# Antibody variants against Ssed_1809

The target is the UPF0352 protein Ssed_1809 from Gammaproteobacteria.

Target sequence: MAIQSKYSNTQVESIIAEVSAVLDKHQAPTDLRLMVLGNCVTDLLARKVPQEARAAVAEQFSKALAQSVKG

Starting antibody Fv, numbered sequentially along each chain: VH: QVQLVQSGAEVKKPGSSVKVSCKASGYTDTNAAISWVRQAPGQGLEYLGYILIFSGYANYNDKFKGRVTITADKSTSTAYMELSSLRSEDTAVYYCARSDNFFLPFSLEVWGQGTMVTVSS VL: DVVMTQSPLSLPVTLGQPASISCRSSQSQKSNNIFNGVYWFQQRPGQSPRRLIYKNSNKDSGVPDRFSGSGSGTDFTLKISRVEAEDVGVYYCMQGSYSHVTFGQGTKLEIK

Here is the predicted structure of the unmutated complex.
Amino acid sequence: MAIQSKYSNTQVESIIAEVSAVLDKHQAPTDLRLMVLGNCVTDLLARKVPQEARAAVAEQFSKALAQSVKG
Amino acid sequence: QVQLVQSGAEVKKPGSSVKVSCKASGYTDTNAAISWVRQAPGQGLEYLGYILIFSGYANYNDKFKGRVTITADKSTSTAYMELSSLRSEDTAVYYCARSDNFFLPFSLEVWGQGTMVTVSS
Amino acid sequence: DVVMTQSPLSLPVTLGQPASISCRSSQSQKSNNIFNGVYWFQQRPGQSPRRLIYKNSNKDSGVPDRFSGSGSGTDFTLKISRVEAEDVGVYYCMQGSYSHVTFGQGTKLEIK
Repeated sequence: MAIQSKYSNTQVESIIAEVSAVLDKHQAPTDLRLMVLGNCVTDLLARKVPQEARAAVAEQFSKALAQSVKG
Repeated sequence: QVQLVQSGAEVKKPGSSVKVSCKASGYTDTNAAISWVRQAPGQGLEYLGYILIFSGYANYNDKFKGRVTITADKSTSTAYMELSSLRSEDTAVYYCARSDNFFLPFSLEVWGQGTMVTVSS
Repeated sequence: DVVMTQSPLSLPVTLGQPASISCRSSQSQKSNNIFNGVYWFQQRPGQSPRRLIYKNSNKDSGVPDRFSGSGSGTDFTLKISRVEAEDVGVYYCMQGSYSHVTFGQGTKLEIK
């Protein structure tokens, strides 16, 4: 029996929509959204990534973000 | 490199208002946060709040909520702090400060020169 | 509210000797995420504050190697390994978080 993916595309889209809805509820402007989301990513890395690897993982994340926003 | 230049000293009567400006120079940044901190003569530092310059979203220390208004003009990269219903206890040097980390507005790397506000009869 | 308590409030030090300033938070910093932390500022006479240390132990560029910050939980320390004449001033700790931004009372460092 093949190992199923832990997350489906529909589940990912649902989670993204729920996060966006929280920001919409607070009527957060773009810079506030960026501040909040940046802190969420920072906290996740601090909790789940060993301290010595955090800088490299954060750099990889930043590069992916920069590439993704180029269209 | 960013520099913060504040407006000049003010002498005010009790019950009036004061508005201090803080202009950022050196570069334009759409994602900047400016904090305000005060220091009464011979006393320590007290945090007032911050503003996100682009949107004008402001967050306040609850102690000052209702008397402090922080605003910004993104076109000039200038933040303003207005304190109303002034009392003698509000006599202080008022500093603006900018964070080196937009995610942490209270990470106060760069400070303005300070603006003395004197409240006296 | 969080209270940051500094000790000592007055610190006379002989040139070339070490100095240590402690800062105690009324609430543990360990229960917060990594972006919460303690900051240290130096205010020389007649000047604006200058940040020395951010997030407990990270030293700003241009800050002499003789300065170091340490601590976790409720107890934080700024150390100066060899005090120089230019170190005269008042030192403030600050707890930085979205819920609380609170300065300690200050420690006045003087050369005796």

All structures and outcomes here are computed predictions, and none has been checked by experiment.

## The flanking loops

Are heavy-chain Y50F and light-chain N33D together likely to make the binder stickier toward the target?

No, it is predicted to be far less sticky than its parent, the starting design. Heavy-chain Y50 only grazes target M35, and light-chain N33 has no stable partner. The variant cannot be placed reliably on the target, and those sparse contacts explain neither the loss nor which replacement causes it.

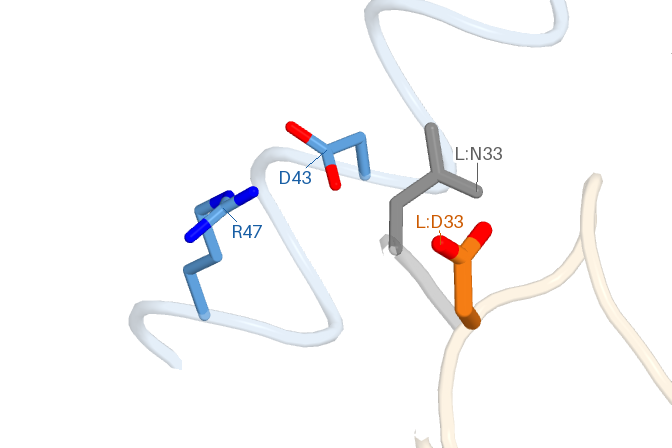
Light-chain N33D is overlaid on the parent's pose near target D43 and R47, with the old side chain gray, the new one orange and target residues blue. Dashes in these pictures mark polar contacts in a single prediction; only those that persist from model to model count as bonds in the text.

Is heavy-chain N31L harmful or helpful to the complex?

Helpful, by prediction, and this variant becomes the parent. The asparagine in CDR-H1 only brushes target D31 and L34, whereas leucine rests against both. Heavy-chain F54 also gains packing and a backbone hydrogen bond with target D31. A nonpolar side chain probably fits better beside L34 and helps seat the neighboring loop.

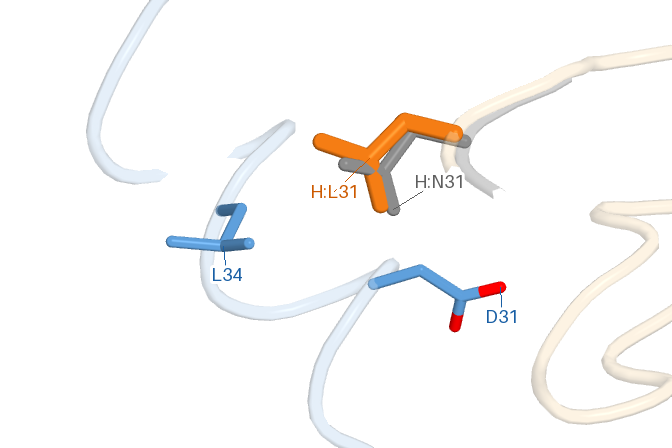
Heavy-chain N31L is shown with target D31 and L34.

## CDR-H3 and CDR-L1

What does heavy-chain F102R do to affinity?

It lowers predicted affinity sharply, so the parent stays. The phenylalanine lies against target D31 and M35, while the arginine variant has no dependable pose. Although D31 is acidic, this spot seems to favor a nonpolar ring over a flexible positive charge.

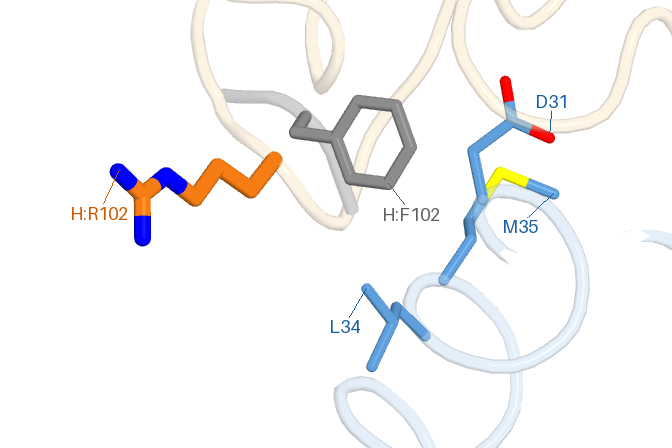
Heavy-chain F102R is overlaid on the parent's pose beside target D31, L34 and M35.

Can heavy-chain F103Y with light-chain I34D be regarded as beneficial for engaging the target?

No, the pair is predicted to be highly detrimental and is dropped. In the parent, heavy-chain F103 covers target G38 and makes a backbone hydrogen bond to N39, while light-chain I34 meets target T42, D43 and A46. The variant's placement is uncertain. Aspartate near target D43 could be repelled, but the two effects are not separated here.

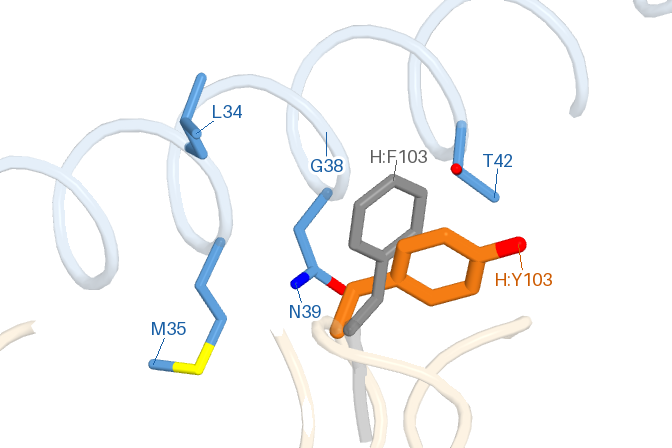
Heavy-chain F103Y is overlaid on the parent's pose near target G38, N39 and T42.

Briefly, how do heavy-chain Y50F and light-chain F35R affect binding?

They improve predicted binding, and both enter the parent. Light-chain R35 keeps the packing on target N39 and turns a simple contact with target D43 into a salt bridge. Meanwhile, light-chain I34 leaves D43, and heavy-chain position 50 loses its faint touch on target M35. Charge pairing is a plausible source of the gain, though neither replacement is tested alone.

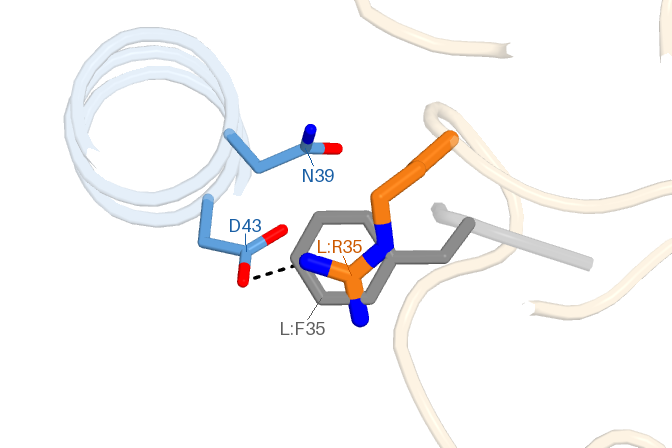
Light-chain F35R is shown with target N39 and D43.

In which direction does light-chain N32L push binding?

Nowhere much: predicted binding stays about level, and the parent is retained. Asparagine skims target A46 and R54, and leucine finds no lasting contact, suggesting a peripheral position.

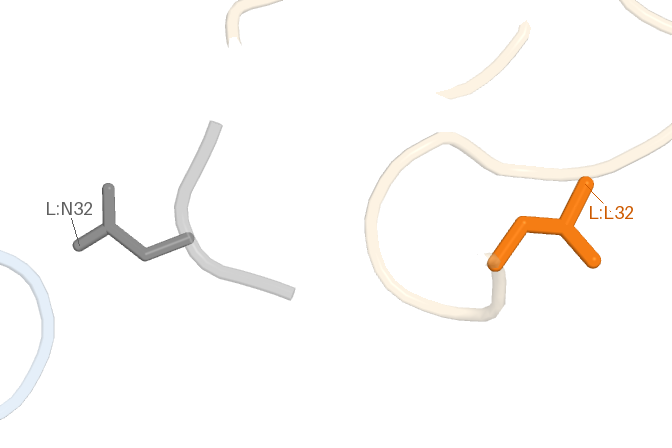
Light-chain N32L is shown with the parent overlaid on the variant's pose and no target residue close enough to draw.

## Around target L32, M35 and N39

Is light-chain Y98V likely to make the binder stickier?

No, predicted binding is roughly unchanged, and the parent keeps tyrosine. This CDR-L3 residue packs against target M35 and N39 and hydrogen-bonds to N39, while valine holds no steady contact. The contacts alone do not explain why that loss is tolerated.

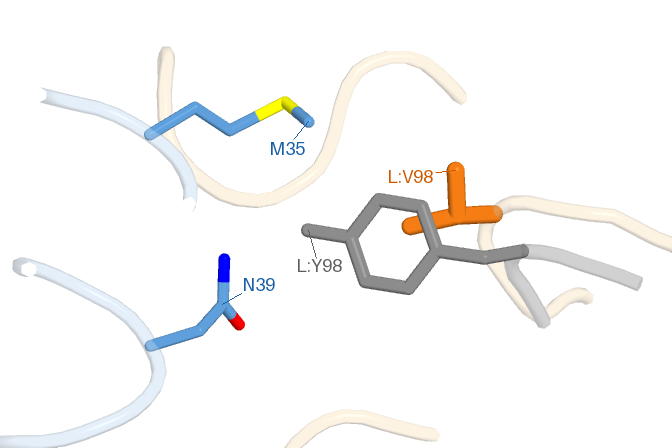
Light-chain Y98V is shown with target M35 and N39.

Is heavy-chain Y57M harmful or helpful to the complex?

Very harmful in the prediction, so it is set aside. Both side chains lean on target L32, leaving the large drop unexplained by the contacts. A rigid ring may support this part of CDR-H2 better than flexible methionine.

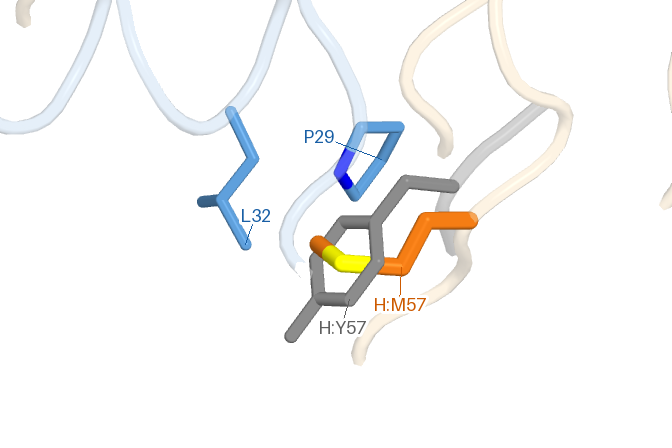
Heavy-chain Y57M is shown with target P29 and L32.

What does heavy-chain F103Y alone do to affinity?

It lowers predicted affinity and is not kept. Tyrosine preserves the contact with target G38 and the backbone hydrogen bond to N39, but heavy-chain F54 loses its packing and hydrogen bond with target D31. Accommodating the extra hydroxyl may shift the binder enough to disturb another loop.

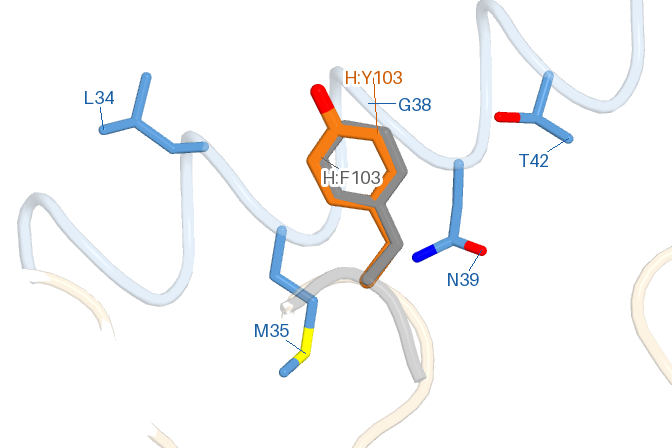
Heavy-chain F103Y is shown with target L34, M35, G38, N39 and T42.

Can heavy-chain F102I and P105E together be regarded as beneficial?

No, they are predicted to be severely detrimental, and the parent stands. Heavy-chain F102 spans target D31, L34 and M35, and heavy-chain P105 also presses on M35. No reliable pose emerges for the variant. Removing the ring, freeing the proline backbone or putting charge beside methionine could each contribute.

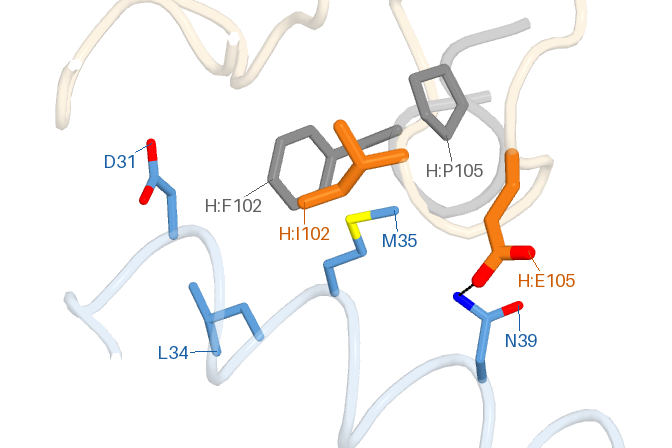
Heavy-chain F102I and P105E are shown with target D31, L34, M35 and N39.

Briefly, what does light-chain Y98F mean for binding?

It improves predicted binding and joins the parent. Phenylalanine keeps the packing against target M35 and N39 but gives up the hydrogen bond. Perhaps removing tyrosine's hydroxyl from water costs more than that bond repays. If that cost cancels the ring's benefit, it would also explain why valine roughly matches tyrosine.

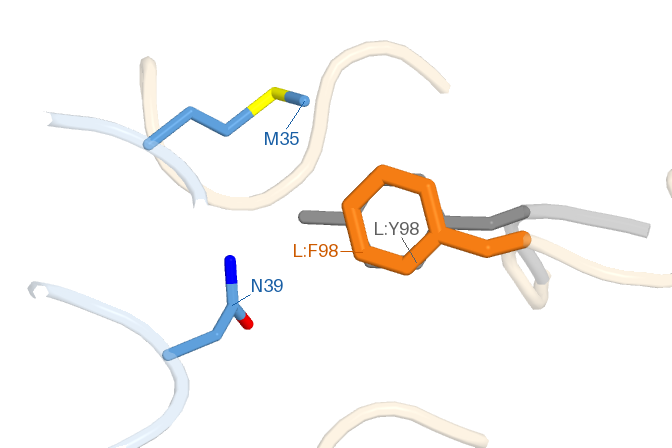
Light-chain Y98F is shown with target M35 and N39.

## From target P29 to R47

In which direction does heavy-chain F102R push binding in this updated parent?

Downward, according to the prediction, so phenylalanine stays. The ring contacts target D31, L34 and M35, whereas arginine merely grazes M35. Heavy-chain F54 also loses both its interactions with target D31. Arginine forms no salt bridge and apparently cannot replace the ring's packing.

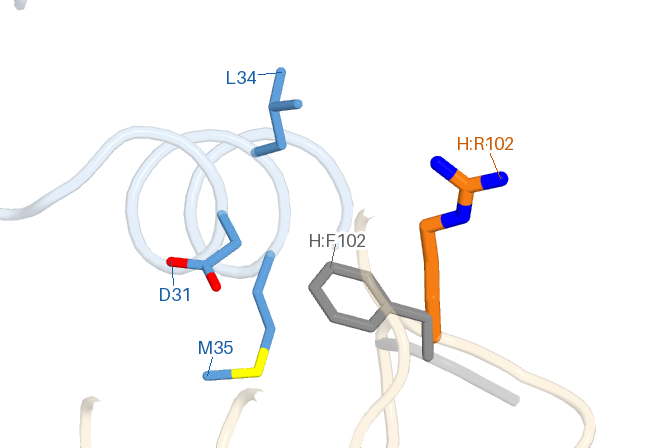
Heavy-chain F102R is shown with target D31, L34 and M35.

Are heavy-chain F102L and light-chain N32L likely to make the binder stickier?

No, it is predicted to be less sticky, and neither is kept. Heavy-chain L102 retains only target L34 of the ring's partners. Light-chain L32 gains a contact with target R47, but light-chain R35 stops packing against target N39. Since N32L is about neutral in an earlier parent, the missing ring is the likelier cause.

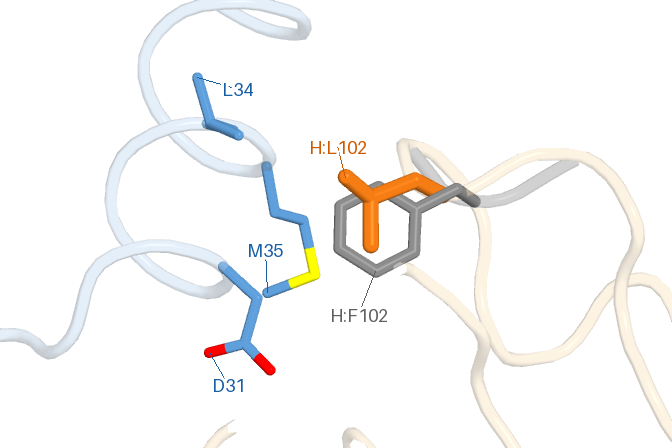
Heavy-chain F102L is shown with target D31, L34 and M35.

Are light-chain R35V and F98Y harmful or helpful together?

Harmful, as modelled, so the parent is unchanged. Valine loses the salt bridge to target D43 and scarcely reaches N39, while tyrosine restores its hydrogen bond to N39. F98Y undoes a favorable replacement, so the loss cannot be assigned to the salt bridge alone.

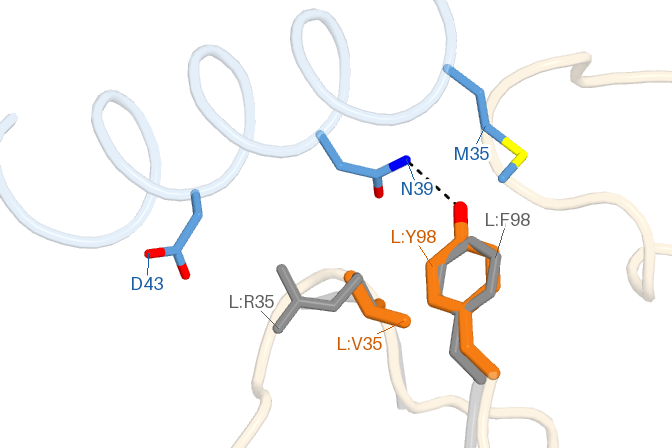
Light-chain R35V and F98Y are shown with target M35, N39 and D43.

What does heavy-chain S55F do to affinity?

It greatly lowers predicted affinity and is discarded. Serine sits against target P29 and makes both backbone and side-chain hydrogen bonds with target D31. The variant has no trustworthy pose. Phenylalanine lacks the hydroxyl and is probably too bulky here.

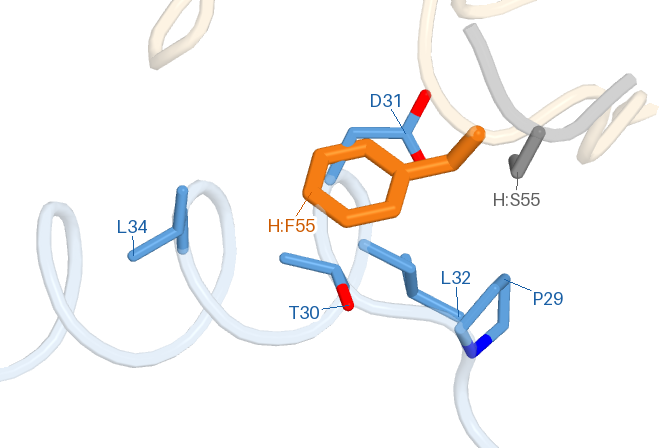
Heavy-chain S55F is overlaid on the parent's pose near target P29, T30, D31 and L32.

## The whole interface

The best design carries heavy-chain N31L and Y50F with light-chain F35R and Y98F. It is predicted to bind far better than the start, with a confidently modelled interface.

Its sequence: VH: QVQLVQSGAEVKKPGSSVKVSCKASGYTDTLAAISWVRQAPGQGLEYLGFILIFSGYANYNDKFKGRVTITADKSTSTAYMELSSLRSEDTAVYYCARSDNFFLPFSLEVWGQGTMVTVSS VL: DVVMTQSPLSLPVTLGQPASISCRSSQSQKSNNIRNGVYWFQQRPGQSPRRLIYKNSNKDSGVPDRFSGSGSGTDFTLKISRVEAEDVGVYYCMQGSFSHVTFGQGTKLEIK

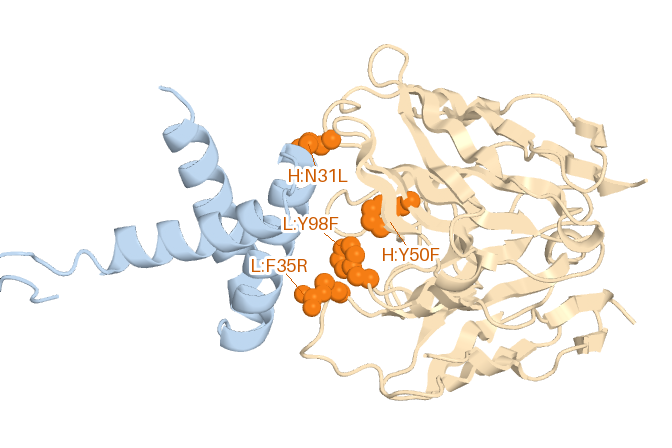
The final complex shows the target in pale blue, the binder in pale orange and side chains that differ from the start as orange spheres.

The predictions favor nonpolar cover over the target helix bearing L32, L34 and M35. Heavy-chain L31, L52 and P105 contribute to it, alongside the rings of heavy-chain Y57 and F102. Near target G38 and N39, phenylalanine is preferred to tyrosine at both heavy-chain 103 and light-chain 98.

The target's acidic residues appear to need different partners. D31 takes hydrogen bonds from small heavy-chain S55 and the backbone contact at heavy-chain F54, while D43 pairs with positively charged light-chain R35.

The predictions argue against bulk at heavy-chain 55, losing the ring at heavy-chain 57, and charged or smaller side chains at heavy-chain 102. Acidic replacements at light-chain 33 and 34 and heavy-chain 105 also merit caution, though each is tried only alongside another change.